The target is a heavy-metal-associated domain-containing protein from Erysipelotrichaceae.

Target sequence: MKKILQLRGMMCSCCEVRVANCLRNVPGVSDAGADFHTNQAWIMCIPETSEADLKEAVRQAGYELISIKDPVFH

Starting nanobody, numbered sequentially along the chain: DVQLVESGGGLVNPGGSLRLSCAASGRTSRLNAIGWFRQAPGKEREFVVAINVVFEGDDAVSLEGRFTISRDNAKNTVYLQINSLRPEDTAVYYCASNTGPNWRGIVQREAVDYWGQGTLVTVSS

Predicted structure:
């Protein structure tokens, strides 16, 4: 399933790579991408993926997880 | 896997308007952006405009006032509104989509993962 992460703190394209890599390391996440222009990321994940694990991964990368949402195309 | 089906092409008079549609089906959760390229006779396929299909935000984007791309999220469909049509707009218009991590990468045709078959727009002179 795909989920959308609203973040805070991405300032450049290098931040996109750092965020995507950190999210890919979260158990249950198979793929990820990010867009610093809007401070959002997407993940492909299993339903059991822990929100707390996502929040910690983002925090350890130097950013903040604000909310999780569903994608607009389903 | 993923299918992109364009519609809405045709013959129009200069100064007229046309709306192209691109309906996405199949494993559409893989898509990050949908956009439009066009190929005029004797020219290379070139990027026109795109919109992300993942993130919340504006459901429409205008480019230079003549082109507006919009999305209908409930239908997994993207539209291209072309106003003030000119003979130079005559081309086959292709729907395109990518799955790469950066949706904005769709501007590079090499990053396009799925193509539609194209719809012809002819602007009479």
């Amino acid at each position: 399933m795909k989920k959308i992460l609203q973040l805070r703190g991405m300032m450049c394209s290098c931040c996109e790579v750092r965020v995507a890599n950190c999210l890919r390391n979260v158990p249950g996440v198979s793929d990820a991408g990010a867009d610093f222009h809007t401070n959002q990321a997407w993940i492909m994940c299993i339903p059991e993926t822990s929100e707390a694990d996502l929040k910690e991964a983002v925090r350890q990368a130097g950013y903040e997880l604000i909310s999780i949402k569903d994608p607009v195309f389903h | 896997d993923v299918q992109l089906v364009e519609s809405g092409g045709g013959l129009v008079n200069p100064g007229g308007s046309l709306r192209l549609s691109c309906a996405a089906s199949g494993r559409t959760s893989r898509l990050n952006a949908i956009g439009w390229f066009r190929q005029a006779p004797g020219k290379e396929r070139e990027f026109v405009v795109a919109i992300n299909v993942v993130f919340e935000g504006d459901d429409a984007v205008s480019l230079e006032g003549r082109f507006t791309i919009s999305r209908d999220n409930a239908k997994n469909t993207v539209y291209l509104q072309i106003n003030s049509l000119r003979p130079e707009d005559t081309a086959v218009y292709y729907c395109a989509s990518n799955t790469g991590p950066n949706w904005r990468g769709i501007v590079q045709r090499e990053a396009v993962d799925y193509w539609g078959q194209g719809t012809l727009v002819t602007v009479s002179s």

All structures and binding outcomes described here came from computation, and none was measured.

## Mutant 1

T28S in CDR1 was combined with P101Q and R104K in CDR3. T28 had hydrogen-bonded to the backbone of target H74, P101 had bonded through its backbone to target W42, and R104 had engaged target D35 and H37. Predicted binding was much weaker than for the starting design, which remained the baseline. No reliable complex emerged, leaving the cause unclear.

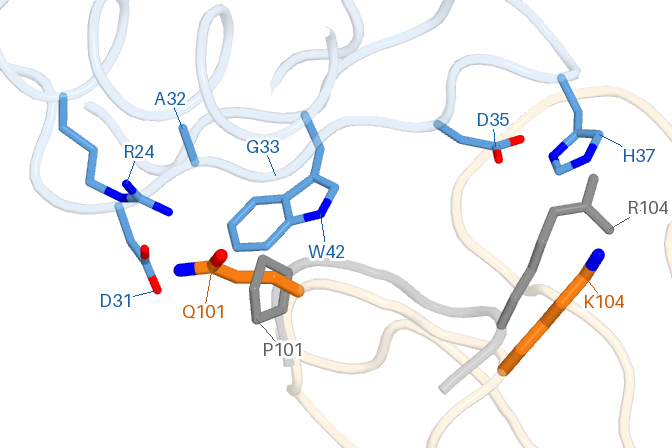
P101Q and R104K near target D35, H37 and W42, with old side chains gray, new ones orange and target residues blue. Throughout, dashed lines are the polar contacts of just the one model drawn; the text counts only contacts that most of the models share.

## Mutant 2

S29T, V53W and P101M altered all three CDRs. The backbones of S29 and P101 had bonded to target K2 and W42, while V53 had packed and paired backbones with target F73. The mutant came out far behind in the prediction. M101 reached target V17, A20 and G33, but W53 shifted to target H74 and lost the F73 pairing. Tryptophan may have been too bulky there.

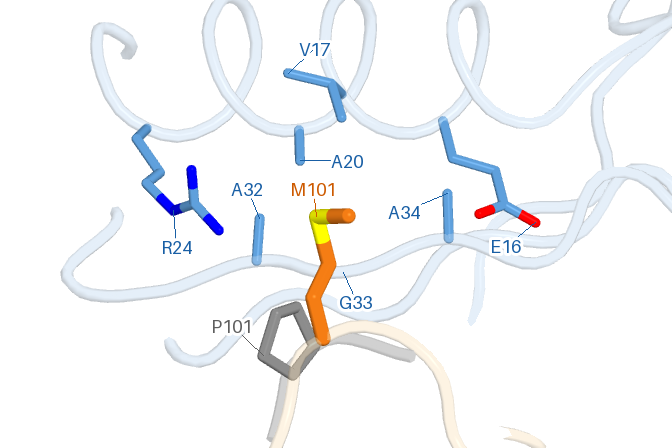
P101M near target V17, A20 and G33.

## Mutant 3

S29D accompanied V54I and E56D in CDR2. S29 had bonded to target K2, V54 had packed on target I4 and paired backbones with V72, and E56 had formed a salt bridge with target K69. The combination was predicted to be beneficial and became the baseline. I54 now packed on target K2 and W42, D56 added packing to its salt bridge, and binder W103 gained a hydrogen bond to target D35. A snugger CDR2 fit was plausible, though no substitution was isolated.

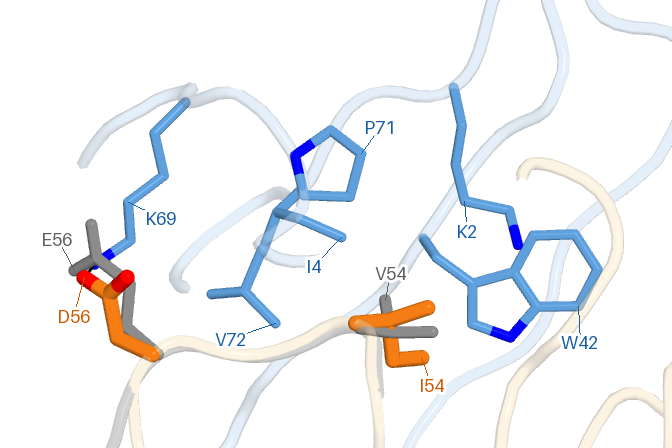
V54I and E56D near target K2, W42 and K69.

## Mutant 4

The substitutions were D29E, I54V and E110S. D29 had bonded to target K2, I54 had packed on target K2 and W42, and E110 in CDR3 had no persistent contact. This mutant was predicted to bind worse. V54 traded target W42 for I4, and binder W103 lost its bond to target D35. The smaller valine may have filled its site less well.

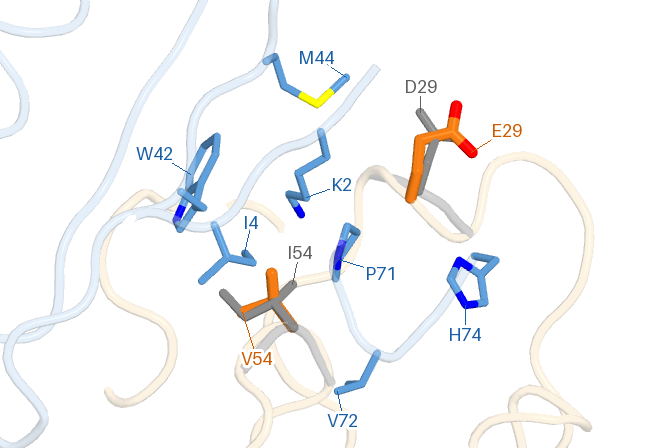
I54V and D29E near target K2, I4 and W42.

## Mutant 5

R30L replaced a CDR1 residue that grazed target K2, and P101I replaced the proline whose backbone bonded to target W42. The pair was computed to be unfavorable. Yet I101 kept that bond and added contacts with target R24, G33 and A34. Losing proline's rigidity may have cost more than these supplied.

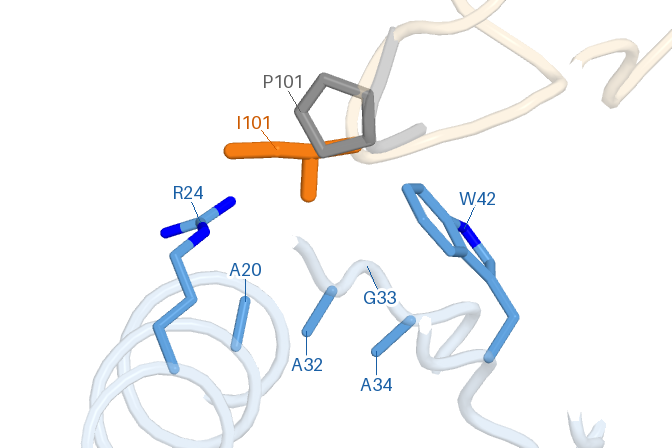
P101I near target R24, G33 and A34.

## Mutant 6

V53I and I54V swapped neighboring CDR2 side chains, at positions that paired backbones with target F73 and V72. Predicted binding was weaker. Both pairings survived, and binder D56 gained a hydrogen bond to target Q40, so the contacts offered no clear explanation.

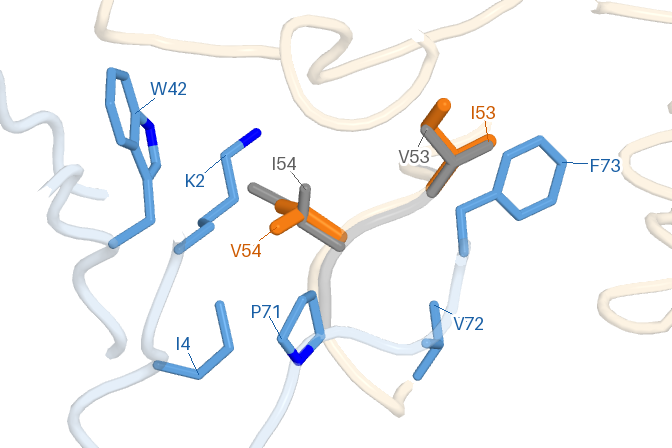
I54V and V53I near target W42, V72 and F73.

## Mutant 7

L31G in CDR1 joined P101V and R104H. The backbones of L31 and P101 had bonded to target K2 and W42, while R104 had formed a salt bridge with target D35 and packed on H37. The set was predicted to be strongly deleterious. The backbone bonds persisted, but H104 only brushed its partners. Histidine, shorter and mostly uncharged, probably could not replace arginine beside an aspartate.

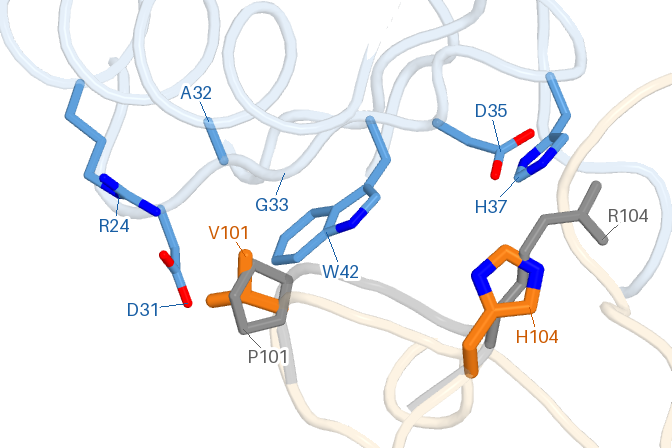
P101V and R104H near target D35, H37 and W42.

## Mutant 8

This mutant carried I34M, I54V and W103Y. I34 in CDR1 had rested on target F73, I54 on target K2 and W42, and W103 in CDR3 had packed against and hydrogen-bonded to target D35. It fell far behind in the prediction. M34 retained its contact, whereas V54 left target K2 and Y103 scarcely reached D35. The smaller ring may have been a poor substitute for the indole.

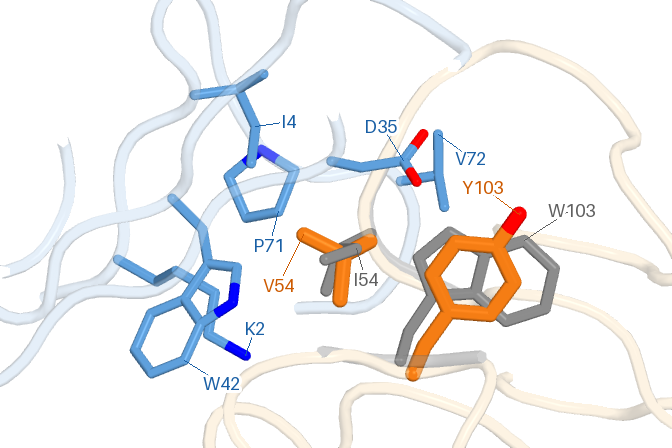
I54V and W103Y near target K2, D35 and W42.

## Mutant 9

D29N removed a charge where the binder backbone bonded to target K2, and I54G removed the side chain lying against target K2 and W42. Predicted binding was far weaker, and the binder could not be placed with confidence. Glycine may have both emptied a packing site and loosened the backbone that paired with target V72.

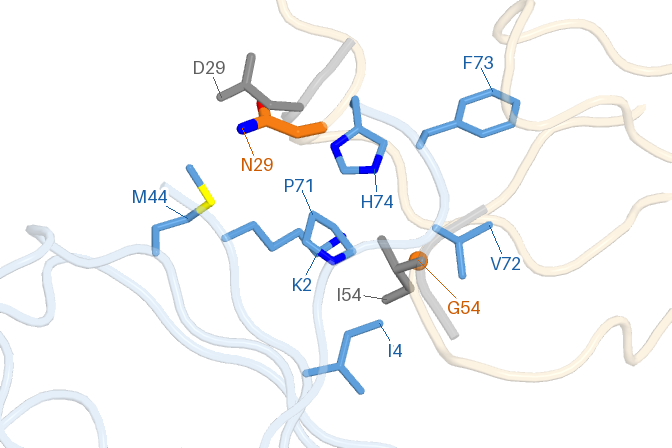
I54G and D29N near target K2, I4 and V72.

## Mutant 10

T28D changed the threonine bonded to the backbone of target H74, and D59N changed a CDR2 residue that skimmed target T38. The result was computed to be unfavorable. N59 stayed peripheral, while D28 made no lasting contact. Aspartate cannot normally donate a hydrogen bond as threonine does, which may explain the loss.

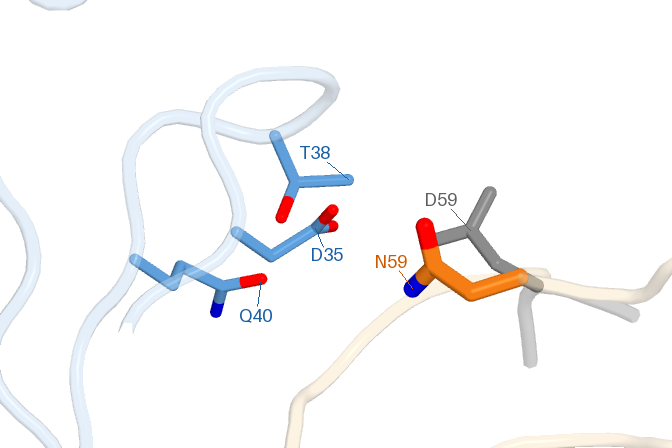
D59N near target T38 and Q40.

## Mutant 11

D56L and R104Y replaced the residues that formed salt bridges with target K69 and D35, respectively. The mutant was predicted to bind worse. L56 still packed on target K69 and bonded through its backbone to Q40, while Y104 turned to target E16. These neutral contacts apparently did not make up for the charge pairs.

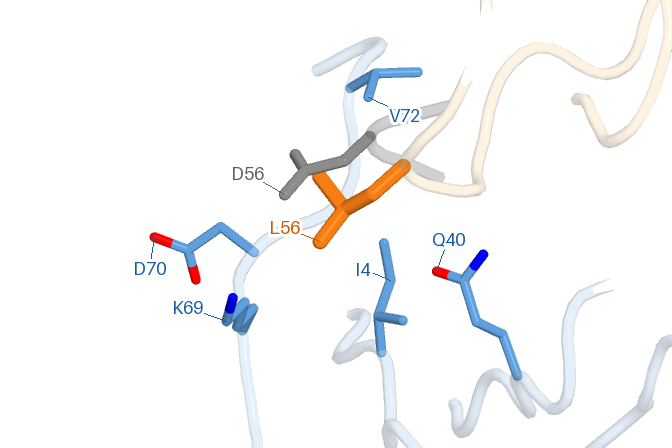
D56L near target Q40 and K69.

## Mutant 12

N32F, F55M and D56V came together. N32 in CDR1 had hydrogen-bonded to target K2 and packed on W42, F55 in CDR2 had covered target I4, D35, Q40 and A41, and D56 had paired with target K69. They were predicted to be highly deleterious. F32 lost the hydrogen bond, M55 held only target Q40, and V56 could form no salt bridge. Polar pairing and aromatic packing both seemed to suffer.

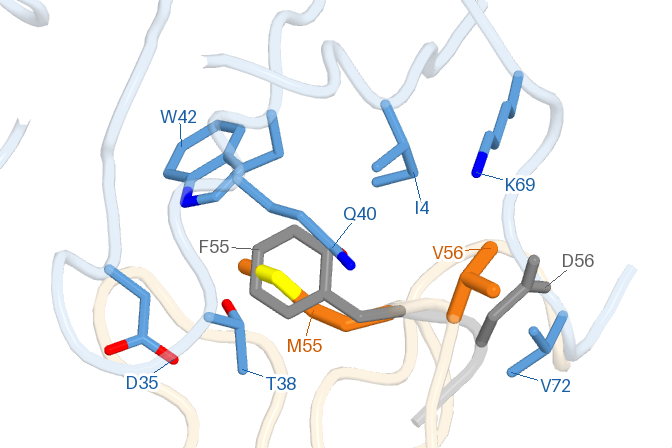
F55M and D56V near target I4, Q40 and K69.

## Mutant 13

V53I and I54V, opposite target F73 and V72, returned with P101G, at the position bonded to target W42. This version came out behind in the prediction. Binder N102 gained hydrogen bonds to target E16, A34 and D35, but W103 stopped packing on target D35. Glycine may have let CDR3 rearrange, although the swap had also lost without it.

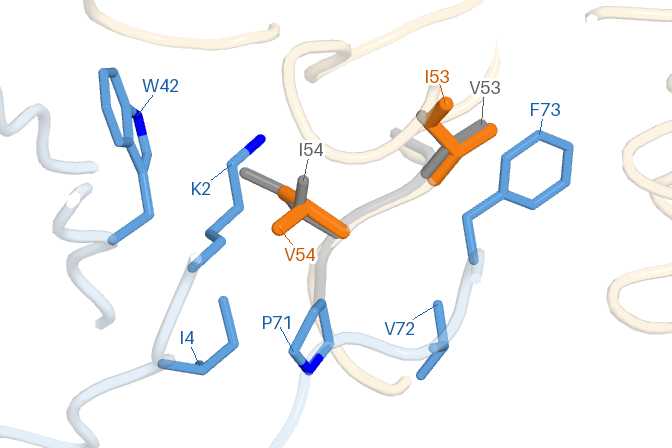
I54V and V53I near target I4, V72 and F73.

## Mutant 14

D59N was combined with N102Y and G105D in CDR3. D59 had lightly touched target T38, N102 had grazed target E16 and A34, and G105 had no stable contact. Predicted binding was stronger, and all three substitutions entered the baseline. Y102 packed on target E16, while N59 and D105 remained marginal and binder W103 lost its bond to target D35. The ring's added surface against the target helix was a possible, untested cause.

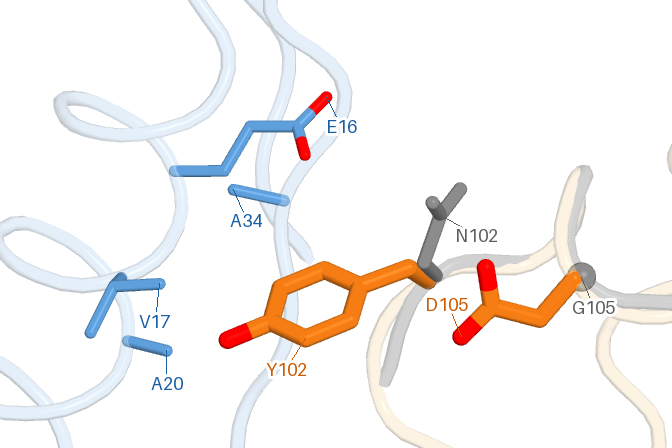
N102Y and G105D near target E16, V17 and A20.

## Mutant 15

I54V, F55W and Y102R altered residues that had packed, respectively, on target K2 and W42, on target I4 and Q40 through W42, and on target E16. The mutant was predicted to bind much worse. W55 added a hydrogen bond to target Q40 and R102 still touched E16, but binder D56 lost target K69. The larger ring may have displaced its neighbor.

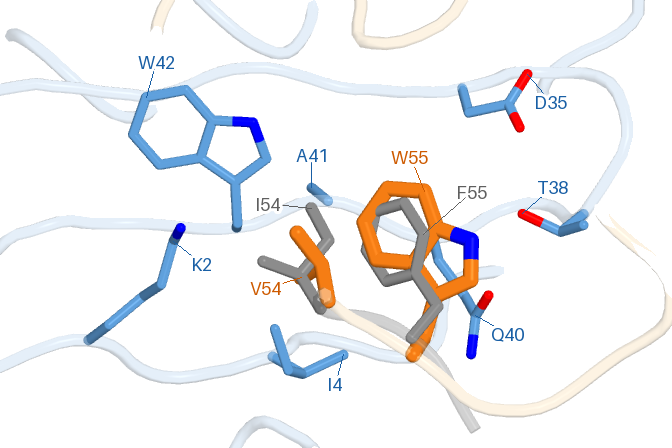
F55W and I54V near target I4, Q40 and W42.

## Mutant 16

The substitutions were F55L, D56Y and Y102F. F55 had lain against the target strands, D56 had paired with target K69, and Y102 had rested on target E16. The change was computed to be unfavorable. Y56 and F102 broadened their contacts, but L55 lost target A41 and W42, and the salt bridge disappeared. Extra packing elsewhere apparently could not compensate.

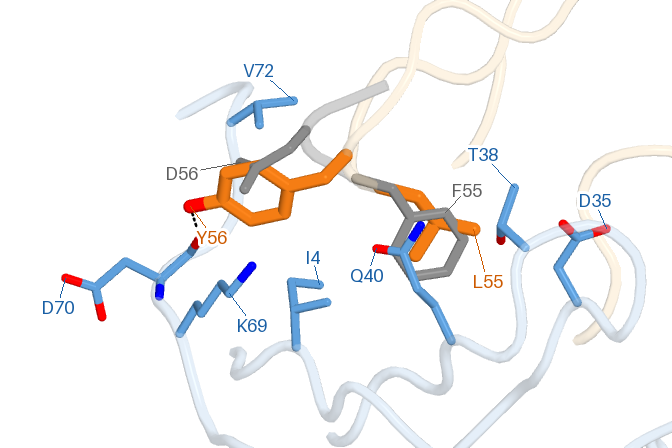
F55L and D56Y near target I4, Q40 and K69.

## Mutant 17

T99S trimmed a CDR3 residue at the edge of target W42, and R104K replaced the arginine engaging target D35 and H37. Predicted binding was weaker. K104 kept the salt bridge and hydrogen bond but no longer packed on target D35. Arginine's flat guanidinium may have fitted better, though T99S could also have contributed.

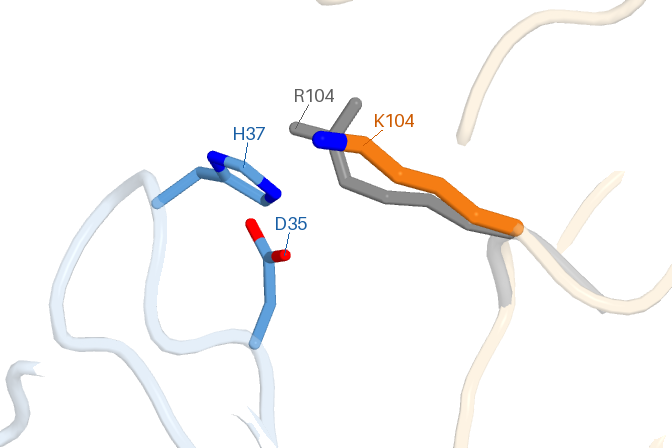
R104K near target D35 and H37.

## Mutant 18

D56L, W103R and R104T replaced the partner of target K69 and both residues that packed on target D35. The outcome was computed to be very unfavorable. No dependable binding geometry was found. Moving the positive charge one position along evidently did not rescue this combination.

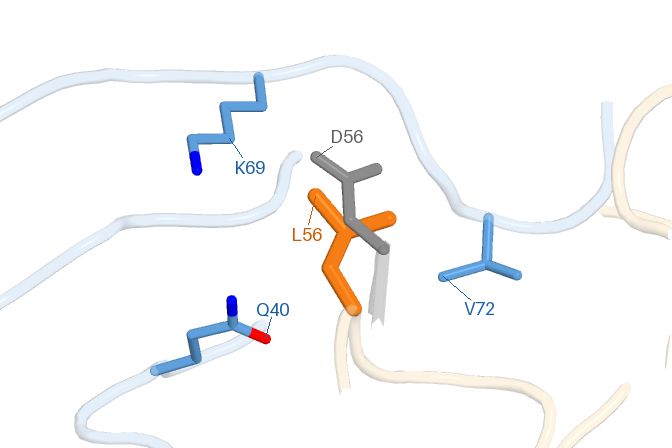
D56L near target Q40, K69 and V72.

## Mutant 19

I34M changed a residue packed on target F73, and N52S shortened a CDR2 residue with no sustained target contact. The pair came out ahead in the prediction and became the baseline. M34 stayed on target F73, binder I54 gained target I4 and P71, and framework R71 reached target V72. Binder D56 lost its packing on target K69 but kept the salt bridge. The benefit may have been indirect, through a resettling of CDR2.

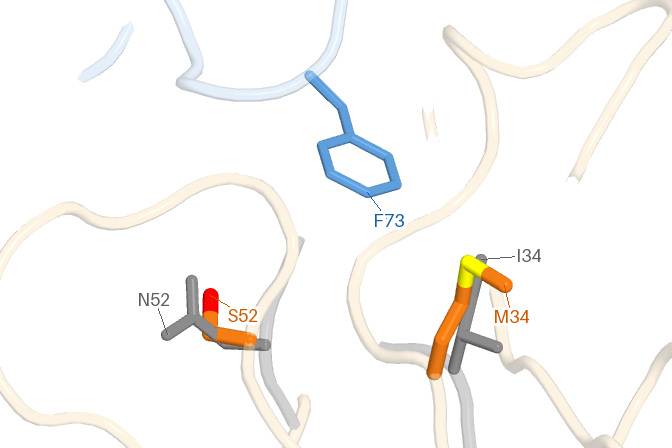
I34M and N52S near target F73.

## The resulting design

Mutant 19 was the best overall, with a confidently modelled interface and much stronger predicted binding than the start. It carried S29D, I34M, N52S, V54I, E56D, D59N, N102Y and G105D.

Final sequence: DVQLVESGGGLVNPGGSLRLSCAASGRTDRLNAMGWFRQAPGKEREFVVAISVIFDGDNAVSLEGRFTISRDNAKNTVYLQINSLRPEDTAVYYCASNTGPYWRDIVQREAVDYWGQGTLVTVSS

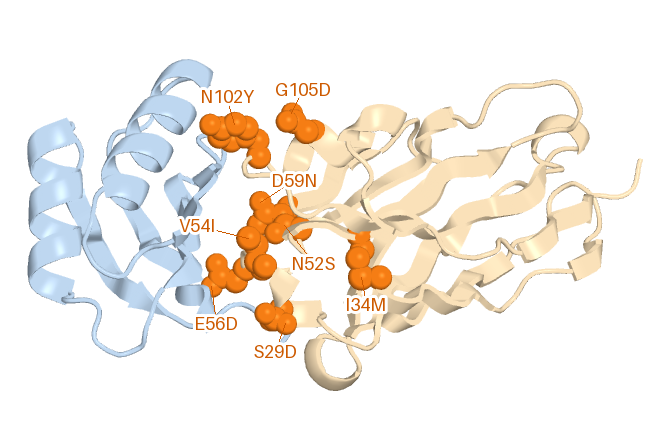
The final complex, with the target pale blue, the binder pale orange and side chains differing from the start as orange spheres.

## What the predictions favored

The favored binder paired its backbone at 53 and 54 with target V72 and F73, using valine and then isoleucine, and placed phenylalanine at 55 over target I4 and Q40 through W42. Binder M34 and framework R71, N73 and N76 surrounded target F73. In CDR1, T28 bonded to target H74, while N32 and the backbone at 29 and 31 held target K2.

The predictions also favored complementary charges: an acid at binder 56 for target K69, and arginine at 104 for target D35. Around that arginine they favored proline at 101, tryptophan at 103 and tyrosine at 102, the last lying against target E16 and V17.

They argued against more bulk at 53, a smaller residue at 54, replacing F55 or P101, and trading salt bridges for packing. Added contacts often accompanied weaker predicted binding. Because every mutant combined substitutions, these preferences for individual positions remained inferences.